Design review of an antibody Fv against SrrA

Target, the bacterial transcriptional regulatory protein SrrA: MAPATERPTILVVDDSEQTRVMLTGYLEAQNFRVLTAVNGREGLELAQQHRPQLIVMDLVMPEKDGHEALDALAASPDTQEIPVIIISGKGSRLDQVLSYDKGAYFYLEKPFDLKLIVQRARELIPTEEV

Starting Fv: VH: QVQLVQSGAEVKKPGASVKVSCKASGYTFTGFALHWVRQAPGQGLEWMGYIIPYNGVTKYNEKFKGKATMTSDTSASTAYMELSSLRSDDTAVYYCARIKSPRRKYLAYWGQGTTVTVSS VL: DIVMTQSPSTLSASVGDRVTITCKASQSISNKLAWYQQKPGKAPKLLISDGSTLQSGVPSRFSGSGSGTEFTLTISSLQPDDFATYFCQQYLGYPFTFGQGTKLEIK

Backbone model:
Amino acid sequence: MAPATERPTILVVDDSEQTRVMLTGYLEAQNFRVLTAVNGREGLELAQQHRPQLIVMDLVMPEKDGHEALDALAASPDTQEIPVIIISGKGSRLDQVLSYDKGAYFYLEKPFDLKLIVQRARELIPTEEV
Amino acid sequence: QVQLVQSGAEVKKPGASVKVSCKASGYTFTGFALHWVRQAPGQGLEWMGYIIPYNGVTKYNEKFKGKATMTSDTSASTAYMELSSLRSDDTAVYYCARIKSPRRKYLAYWGQGTTVTVSS
Amino acid sequence: DIVMTQSPSTLSASVGDRVTITCKASQSISNKLAWYQQKPGKAPKLLISDGSTLQSGVPSRFSGSGSGTEFTLTISSLQPDDFATYFCQQYLGYPFTFGQGTKLEIK
């Protein structure tokens, strides 16, 4: 009987290639599996298909913004339990309140500390030892 | 296990202020909003608002704007609610409560309550 | 604000009775309704979430049903420990609102 422990999967949704590359590199070095999406539509599709343990998502994106994506994730049984961290370059207090009210677990302004992302991921993802 | 332990009963005169504390343990304090609920004597429950400790974001029931101020101290794992310009109809038991999760916003964990009595 | 109306305000019953408490919302709240029990001098205790999901440690004689605007809490066989005040609460929209409460008394 072989133990089968998979690395937790984090889905990163951001239209900035620089942000996706930076987060992927850092999170993979911290022993996470990373999927990336360039917009909210692709993010929702990947979340439904792969059921990641955590989503890190930009608030302002083409096609479907982060608030619309939060609503869509909450509407499906397949994705409604996945924790979401919102990241944003310029967030008003209104955006932060609205993100929380729509079910976001954390809201982080850019530039953010990569160590903080990992800390939050480990708090939110039920893992044995990472 | 999640625990919310509140400060003791307070007796105040009209016009004074009071600050109620809610010390959390058994979970990551910054990860969950804390809500405040009041119960006037012989009456039902009224939701007052919430604070999100990791960034200080608050939302108030409009009824309590200007009356209540919610703050937190993450180094002490403690939330506070200050009531200003107290009147006799502010006499109530005040509870802090934590939601189950950001997606499950029912109040799963409750403090023991703090009685605030306003009398001359 | 979403108004929550409970009935009855007071209910007298004997041990062993089946009791039903109802809660009406002024607009649809989907299944975003919780039931709480409160005994004198104590904080409310969560019994039921999402209209019907029984919380851990709550006896199976408690059940919840309903969705949309009408919800029911049922105690199938009343026990001495069940004499308390019961509140419903909606958590679909802000401000969160509670029903006015139902006091369950010994007949």

The site centred on the SrrA helix carrying Arg93, Gln96, Val97, Tyr100 and Asp101, and on the following loop and strand, Gly103 to Tyr107. It was flanked by a loop around Glu81 and a helix bearing Arg120. Target residues have no prefix here, while H: and L: mark the binder's heavy and light chains, each numbered sequentially.

In the starting design, H:Ala33, H:Tyr50, H:Ile52 and H:Ile99 gathered around Tyr100. H:Lys59 formed a salt bridge with Asp101, and H:Arg104 another with Glu81. The light chain met Asp101 through L:Tyr94. All structures and binding outcomes were computed, not measured, and may be mistaken.

1. Threonine in place of H:Tyr50: by prediction, probably a far worse binder. This CDR-H2 tyrosine had rested against Tyr100 and hydrogen-bonded to Asp101. With threonine, the Fv could not be placed reliably on the target. Threonine retains a hydroxyl, but presumably lacked both the reach for the carboxylate and the broad face for the ring. The starting design remained the running best.

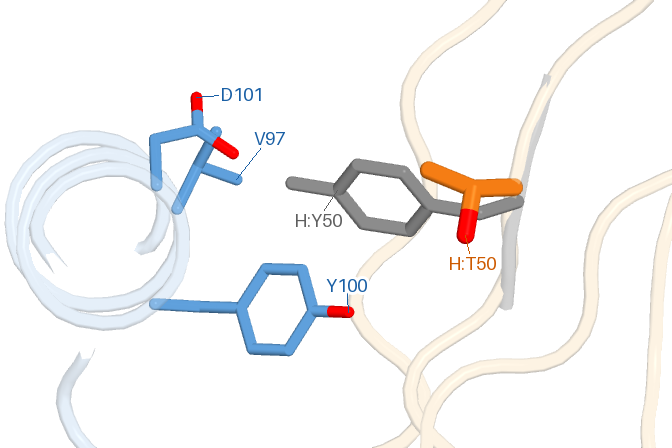
Threonine (new, orange) in place of H:Tyr50 (old, gray), laid onto the earlier pose beside target residues Val97, Tyr100 and Asp101 (blue). Dashes in these pictures mark polar contacts in a single prediction; the description keeps to bonds found in a majority of the models.

2. With valine in place of H:Gly31, the running best was predicted to be outperformed as a binder. The glycine, in CDR-H1, had only grazed Phe106, whereas valine packed against both Tyr105 and Phe106. A small branched hydrocarbon probably helped by covering aromatic surface that glycine left open. The edit was carried forward.

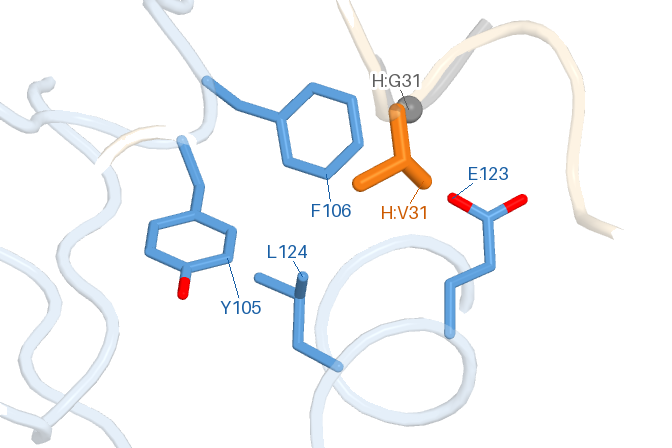
Valine in place of H:Gly31, with Tyr105, Phe106, Glu123 and Leu124.

3. Given aspartate in place of H:Pro102, the model expected greatly diminished binding. This CDR-H3 proline had lain against Tyr100, Gly103 and Tyr105, and the variant yielded no dependable complex. A carboxylate is costly to bury between aromatic rings, and losing proline may also have loosened the loop. The edit was dropped.

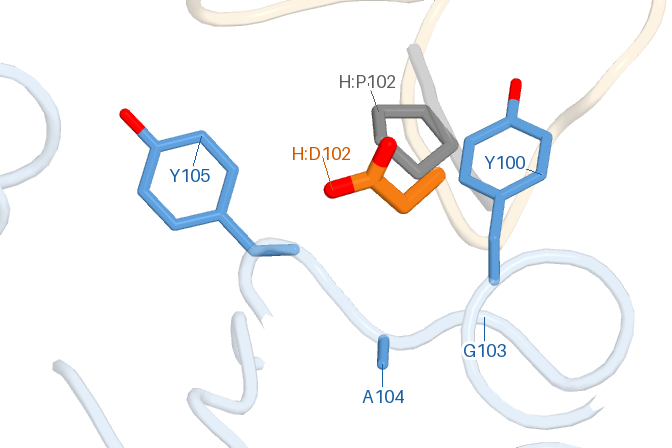
Aspartate in place of H:Pro102, with Tyr100, Gly103, Ala104 and Tyr105.

4. Leucine in place of H:Ile52: probably a better binder, as modelled. Both isomers packed against Tyr100 from CDR-H2, so the contact changes lay elsewhere. H:Thr30 gained a hydrogen bond to Glu123, H:Tyr54 met Arg120, and H:Pro102 met Ala104. Meanwhile H:Val57 left Val97, and H:Arg103 lost its bond to the Gly103 backbone. Moving the side chain's branch point may have let the Fv settle differently around Tyr100. This became the running best.

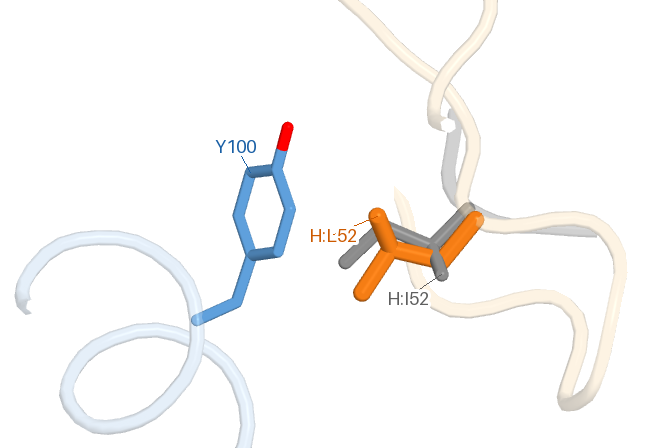
Leucine in place of H:Ile52, with Tyr100.

5. With leucine in place of H:Lys100, the running best was expected to be roughly matched. Neither side chain made lasting contact with SrrA from this CDR-H3 position, which probably explains why exchanging a charge for a hydrocarbon mattered so little. The lysine stayed.

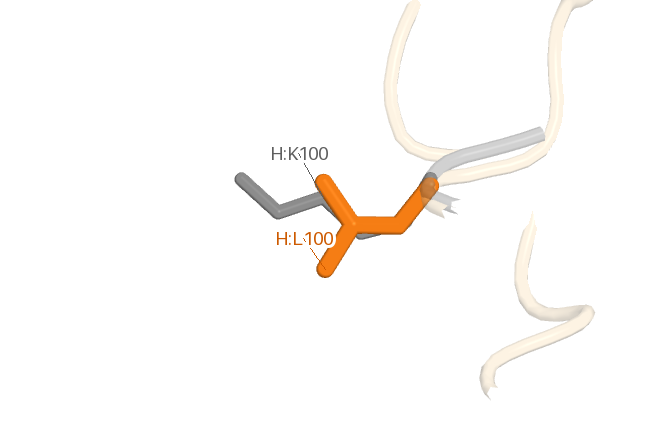
Leucine in place of H:Lys100, with no target residue near enough to draw.

6. Given histidine in place of H:Phe32, aspartate in place of H:Asn55, threonine in place of H:Ser101 and alanine in place of H:Arg103, the model expected diminished binding. Histidine engaged Tyr105 more fully, aspartate kept the Gln96 hydrogen bond and added one to Tyr100, and threonine only brushed the target. Alanine still touched Ala74 but lost arginine's bonds to the Gln80 and Ile82 backbones. H:Ala33 and H:Tyr50 both came off Tyr100, although H:Val57 moved onto it. The disturbed packing there may have outweighed the gains, but no single edit could be blamed. None was kept.

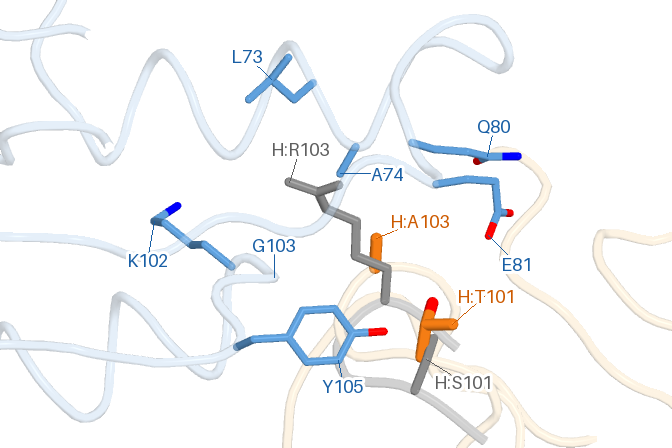
Alanine in place of H:Arg103 and threonine in place of H:Ser101, with Ala74, Gln80, Glu81 and Tyr105.

7. Glycine in place of H:Val31, proline in place of H:Leu52, aspartate in place of L:Ser30 and alanine in place of L:Gly51: probably a much worse binder, by computation. No credible bound arrangement emerged. In the running best, the valine touched Tyr105, Phe106, Glu123 and Leu124, and the leucine touched Tyr100, while neither light-chain position held a contact. Lost heavy-chain packing was therefore the likelier cause, though it was not isolated. All four edits were discarded.

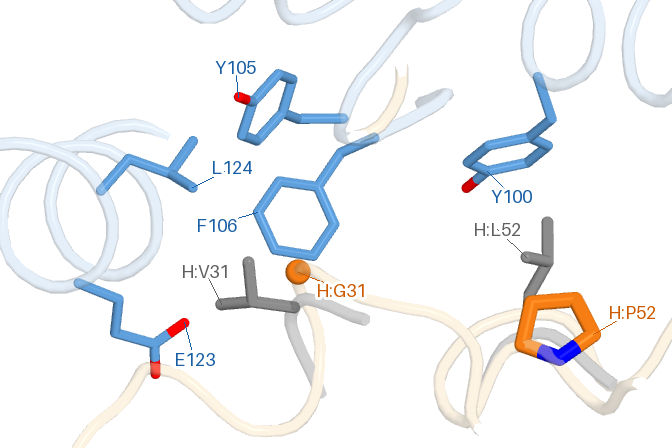
Glycine in place of H:Val31 and proline in place of H:Leu52, with Tyr100, Tyr105, Phe106, Glu123 and Leu124.

8. With isoleucine in place of H:Val31, serine in place of H:Ala33, asparagine in place of H:Tyr50 and aspartate in place of H:Thr58, the running best was predicted to remain by far the better binder. Isoleucine kept valine's partners, but the other three positions disengaged. That removed their packing against Tyr100, the H:Tyr50 hydrogen bond to Asp101 and the bond from the H:Thr58 backbone to Arg93. Small polar groups seemed a poor lining for Tyr100, although the edits could not be separated. The set was dropped.

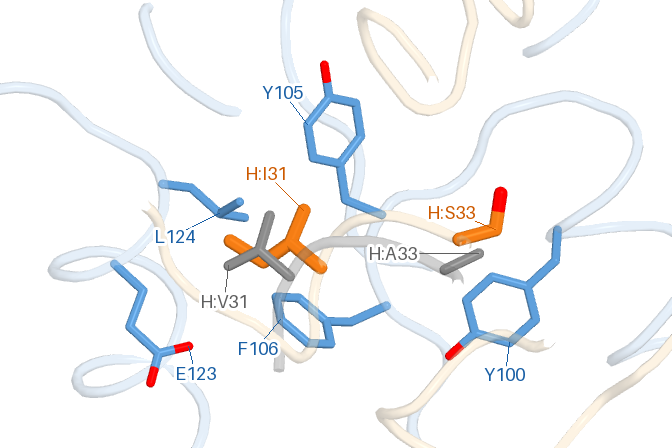
Isoleucine in place of H:Val31 and serine in place of H:Ala33, with Tyr100, Tyr105, Phe106, Glu123 and Leu124.

9. Given glycine in place of H:Val31, proline in place of H:Leu52, isoleucine in place of H:Ser101 and threonine in place of H:Pro102, the model expected sharply diminished binding. The serine had hardly reached Tyr105, but the other original residues had covered Tyr100, Tyr105 and Phe106 between them. The variant could not be positioned with confidence, plausibly because nonpolar contacts in all three heavy-chain loops were disturbed together. The running best stood.

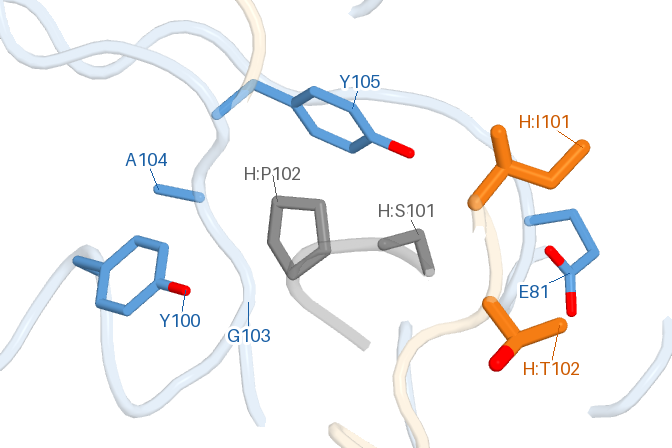
Threonine in place of H:Pro102 and isoleucine in place of H:Ser101, laid onto the earlier pose beside Glu81, Tyr100, Gly103 and Tyr105.

10. Lysine in place of H:Arg103: probably a worse binder, according to the prediction. Arginine had packed against Ala74, Gln80 and Gly103, and hydrogen-bonded to the Gln80 and Ile82 backbones. Lysine kept the Ile82 bond and reached Tyr105, but lost Ala74 and the Gln80 bond, while H:Pro102 slipped off Ala104. Its lone amine may have repaid the cost of burying a charge less well than arginine's broad guanidinium. The edit was not kept.

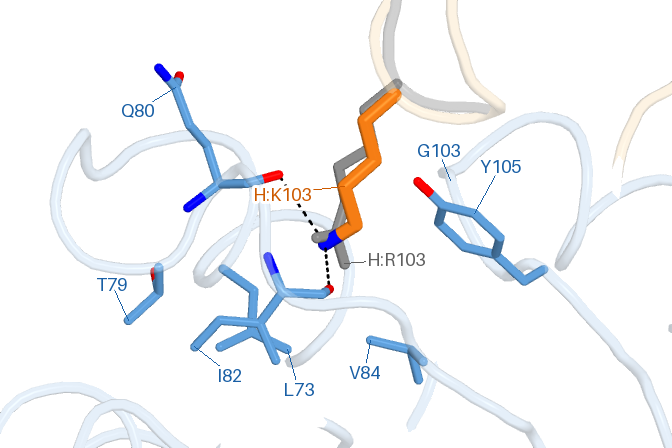
Lysine in place of H:Arg103, with Gln80, Ile82, Gly103 and Tyr105.

11. With asparagine in place of H:Lys105, the running best was expected to remain the better binder. This CDR-H3 lysine had lain against Asp101 and hydrogen-bonded to the Tyr100 backbone. Asparagine held no contact, and L:Tyr94 also lost a hydrogen bond to Asp101. The shorter, neutral side chain probably lacked the reach and charge suited to this acidic helix end. The lysine was retained.

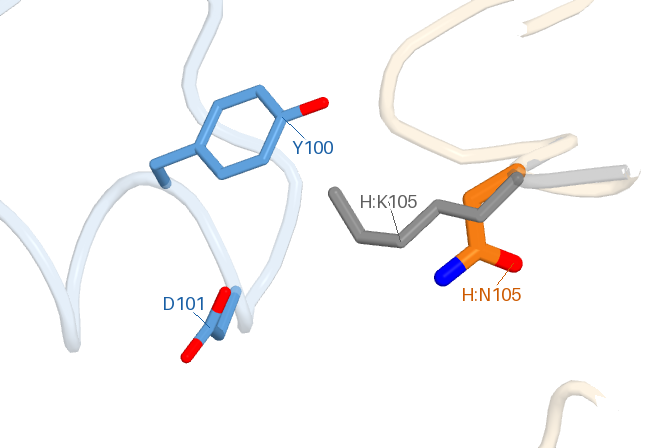
Asparagine in place of H:Lys105, with Tyr100 and Asp101.

12. Given phenylalanine in place of H:Val31, methionine in place of H:Tyr54, asparagine in place of H:Pro102 and alanine in place of H:Lys105, the model expected much weaker binding. All four original residues had touched the target, with H:Tyr54 packing against Phe106 and Arg120 and bonding to the Tyr107 backbone. The variant gave no trustworthy pose. Crowding by phenylalanine, lost hydrogen bonds and a looser CDR-H3 were all possible causes. Nothing was carried forward.

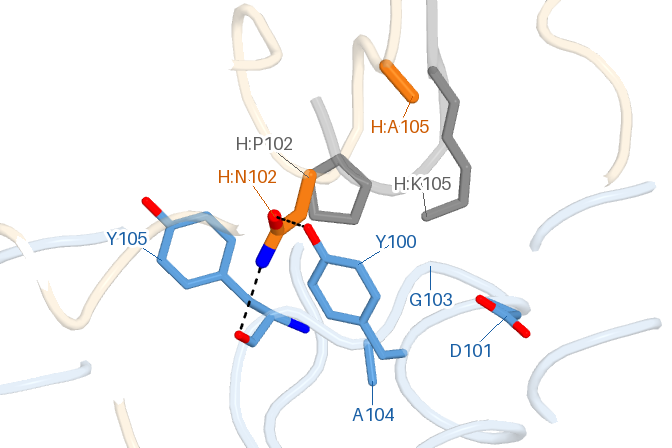
Asparagine in place of H:Pro102 and alanine in place of H:Lys105, with Tyr100, Asp101, Gly103 and Tyr105.

13. Threonine in place of H:Ser101: probably a neutral change in predicted binding. Both residues merely skimmed Tyr105, and H:Pro102 lost its contact with Ala104. There was apparently room for the extra methyl group, but little for it to cover. The running best kept its serine.

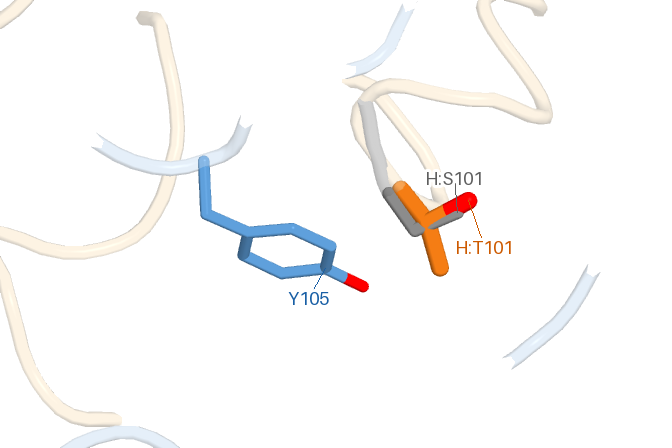
Threonine in place of H:Ser101, with Tyr105.

14. With arginine in place of H:Ala33, the running best was predicted to stay the better binder by a wide margin. The methyl group of this CDR-H1 alanine had sat against Tyr100, and no reliable complex was found with arginine. A long, charged side chain probably could not fit that close-packed space. The edit was dropped.

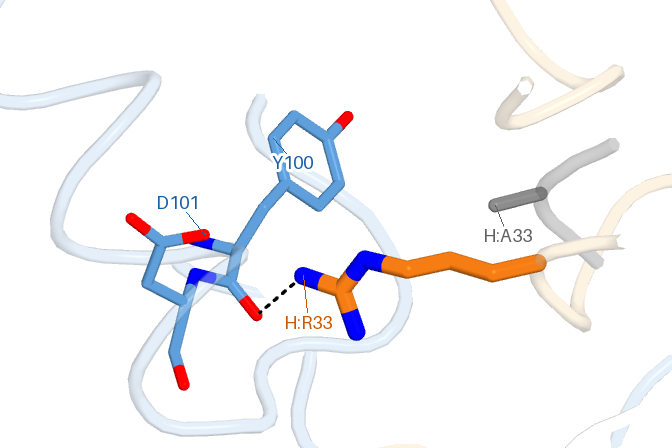
Arginine in place of H:Ala33, with Tyr100 and Asp101.

15. Given methionine in place of H:Leu34, threonine in place of H:Pro53, threonine in place of H:Ser101 and alanine in place of H:Arg103, the model expected improved binding. The first two positions had no stable target contact before or after, and H:Thr101 only grazed Glu81 and Tyr105. Alanine gave up arginine's bonds to the target backbone and scarcely reached Gln80. Elsewhere, H:Phe32 settled against Tyr105 and H:Lys105 bonded to the Asp101 backbone, while H:Thr30 lost Glu123, H:Val31 lost Leu124 and H:Tyr54 lost Arg120. These contacts did not clearly explain the gain. Both CDR-H3 edits had also appeared in the unfavorable step 6, so the accompanying edits mattered, perhaps through loop shape. All four were carried forward.

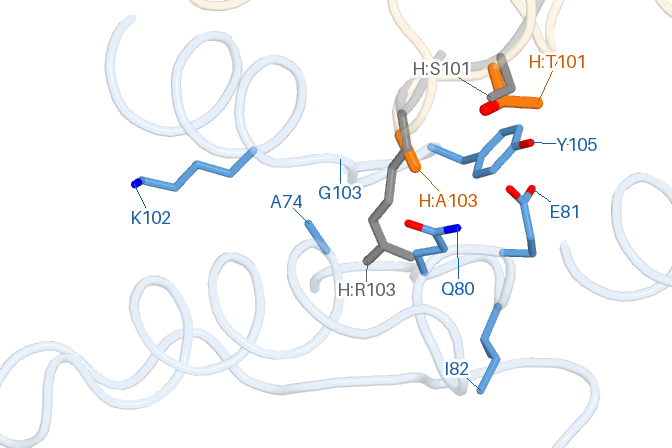
Alanine in place of H:Arg103 and threonine in place of H:Ser101, with Ala74, Gln80, Glu81, Ile82 and Tyr105.

The design from step 15 was the best overall, and was predicted to bind far better than the starting Fv. Its new residues were H:Val31, H:Met34, H:Leu52, H:Thr53, H:Thr101 and H:Ala103, and its interface was modelled with confidence.

Final Fv: VH: QVQLVQSGAEVKKPGASVKVSCKASGYTFTVFAMHWVRQAPGQGLEWMGYILTYNGVTKYNEKFKGKATMTSDTSASTAYMELSSLRSDDTAVYYCARIKTPARKYLAYWGQGTTVTVSS VL: DIVMTQSPSTLSASVGDRVTITCKASQSISNKLAWYQQKPGKAPKLLISDGSTLQSGVPSRFSGSGSGTEFTLTISSLQPDDFATYFCQQYLGYPFTFGQGTKLEIK

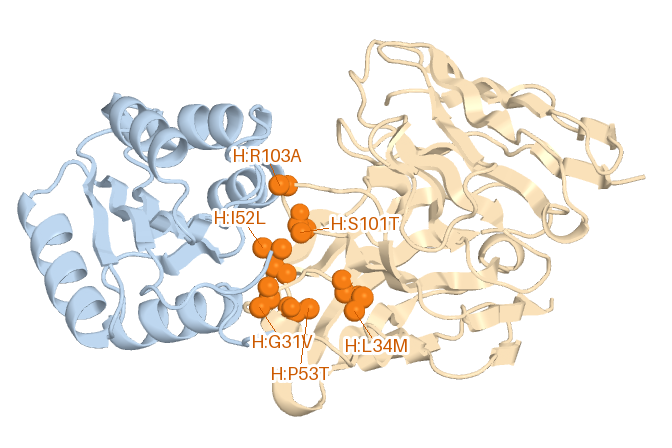
The whole final complex, with SrrA in pale blue, the Fv in pale orange and side chains that differ from the start as orange spheres.

The predictions favored close, largely nonpolar packing on SrrA's aromatic residues. Around Tyr100, that meant a small side chain at H:Ala33, an aromatic ring at H:Tyr50, and H:Leu52 over isoleucine. Tyr105 and Phe106 suited the compact, hydrophobic H:Val31, with H:Pro102 against Gly103 and Tyr105, and H:Tyr54 against Phe106 and the Tyr107 backbone. Asp101 was best served by long hydrogen-bond donors, H:Tyr50 and the positively charged H:Lys105. The salt bridges from H:Lys59 to Asp101 and from H:Arg104 to Glu81 persisted, but were never tested by an edit.

The predictions argued against shortening H:Tyr50 or H:Lys105, adding bulk and charge at H:Ala33, or putting a polar residue in place of H:Pro102. Lysine was a poor substitute for H:Arg103, yet alanine was accommodated there in one combination, so the arginine was not indispensable. H:Lys100 and H:Ser101 tolerated the single edits tried, with no predicted gain.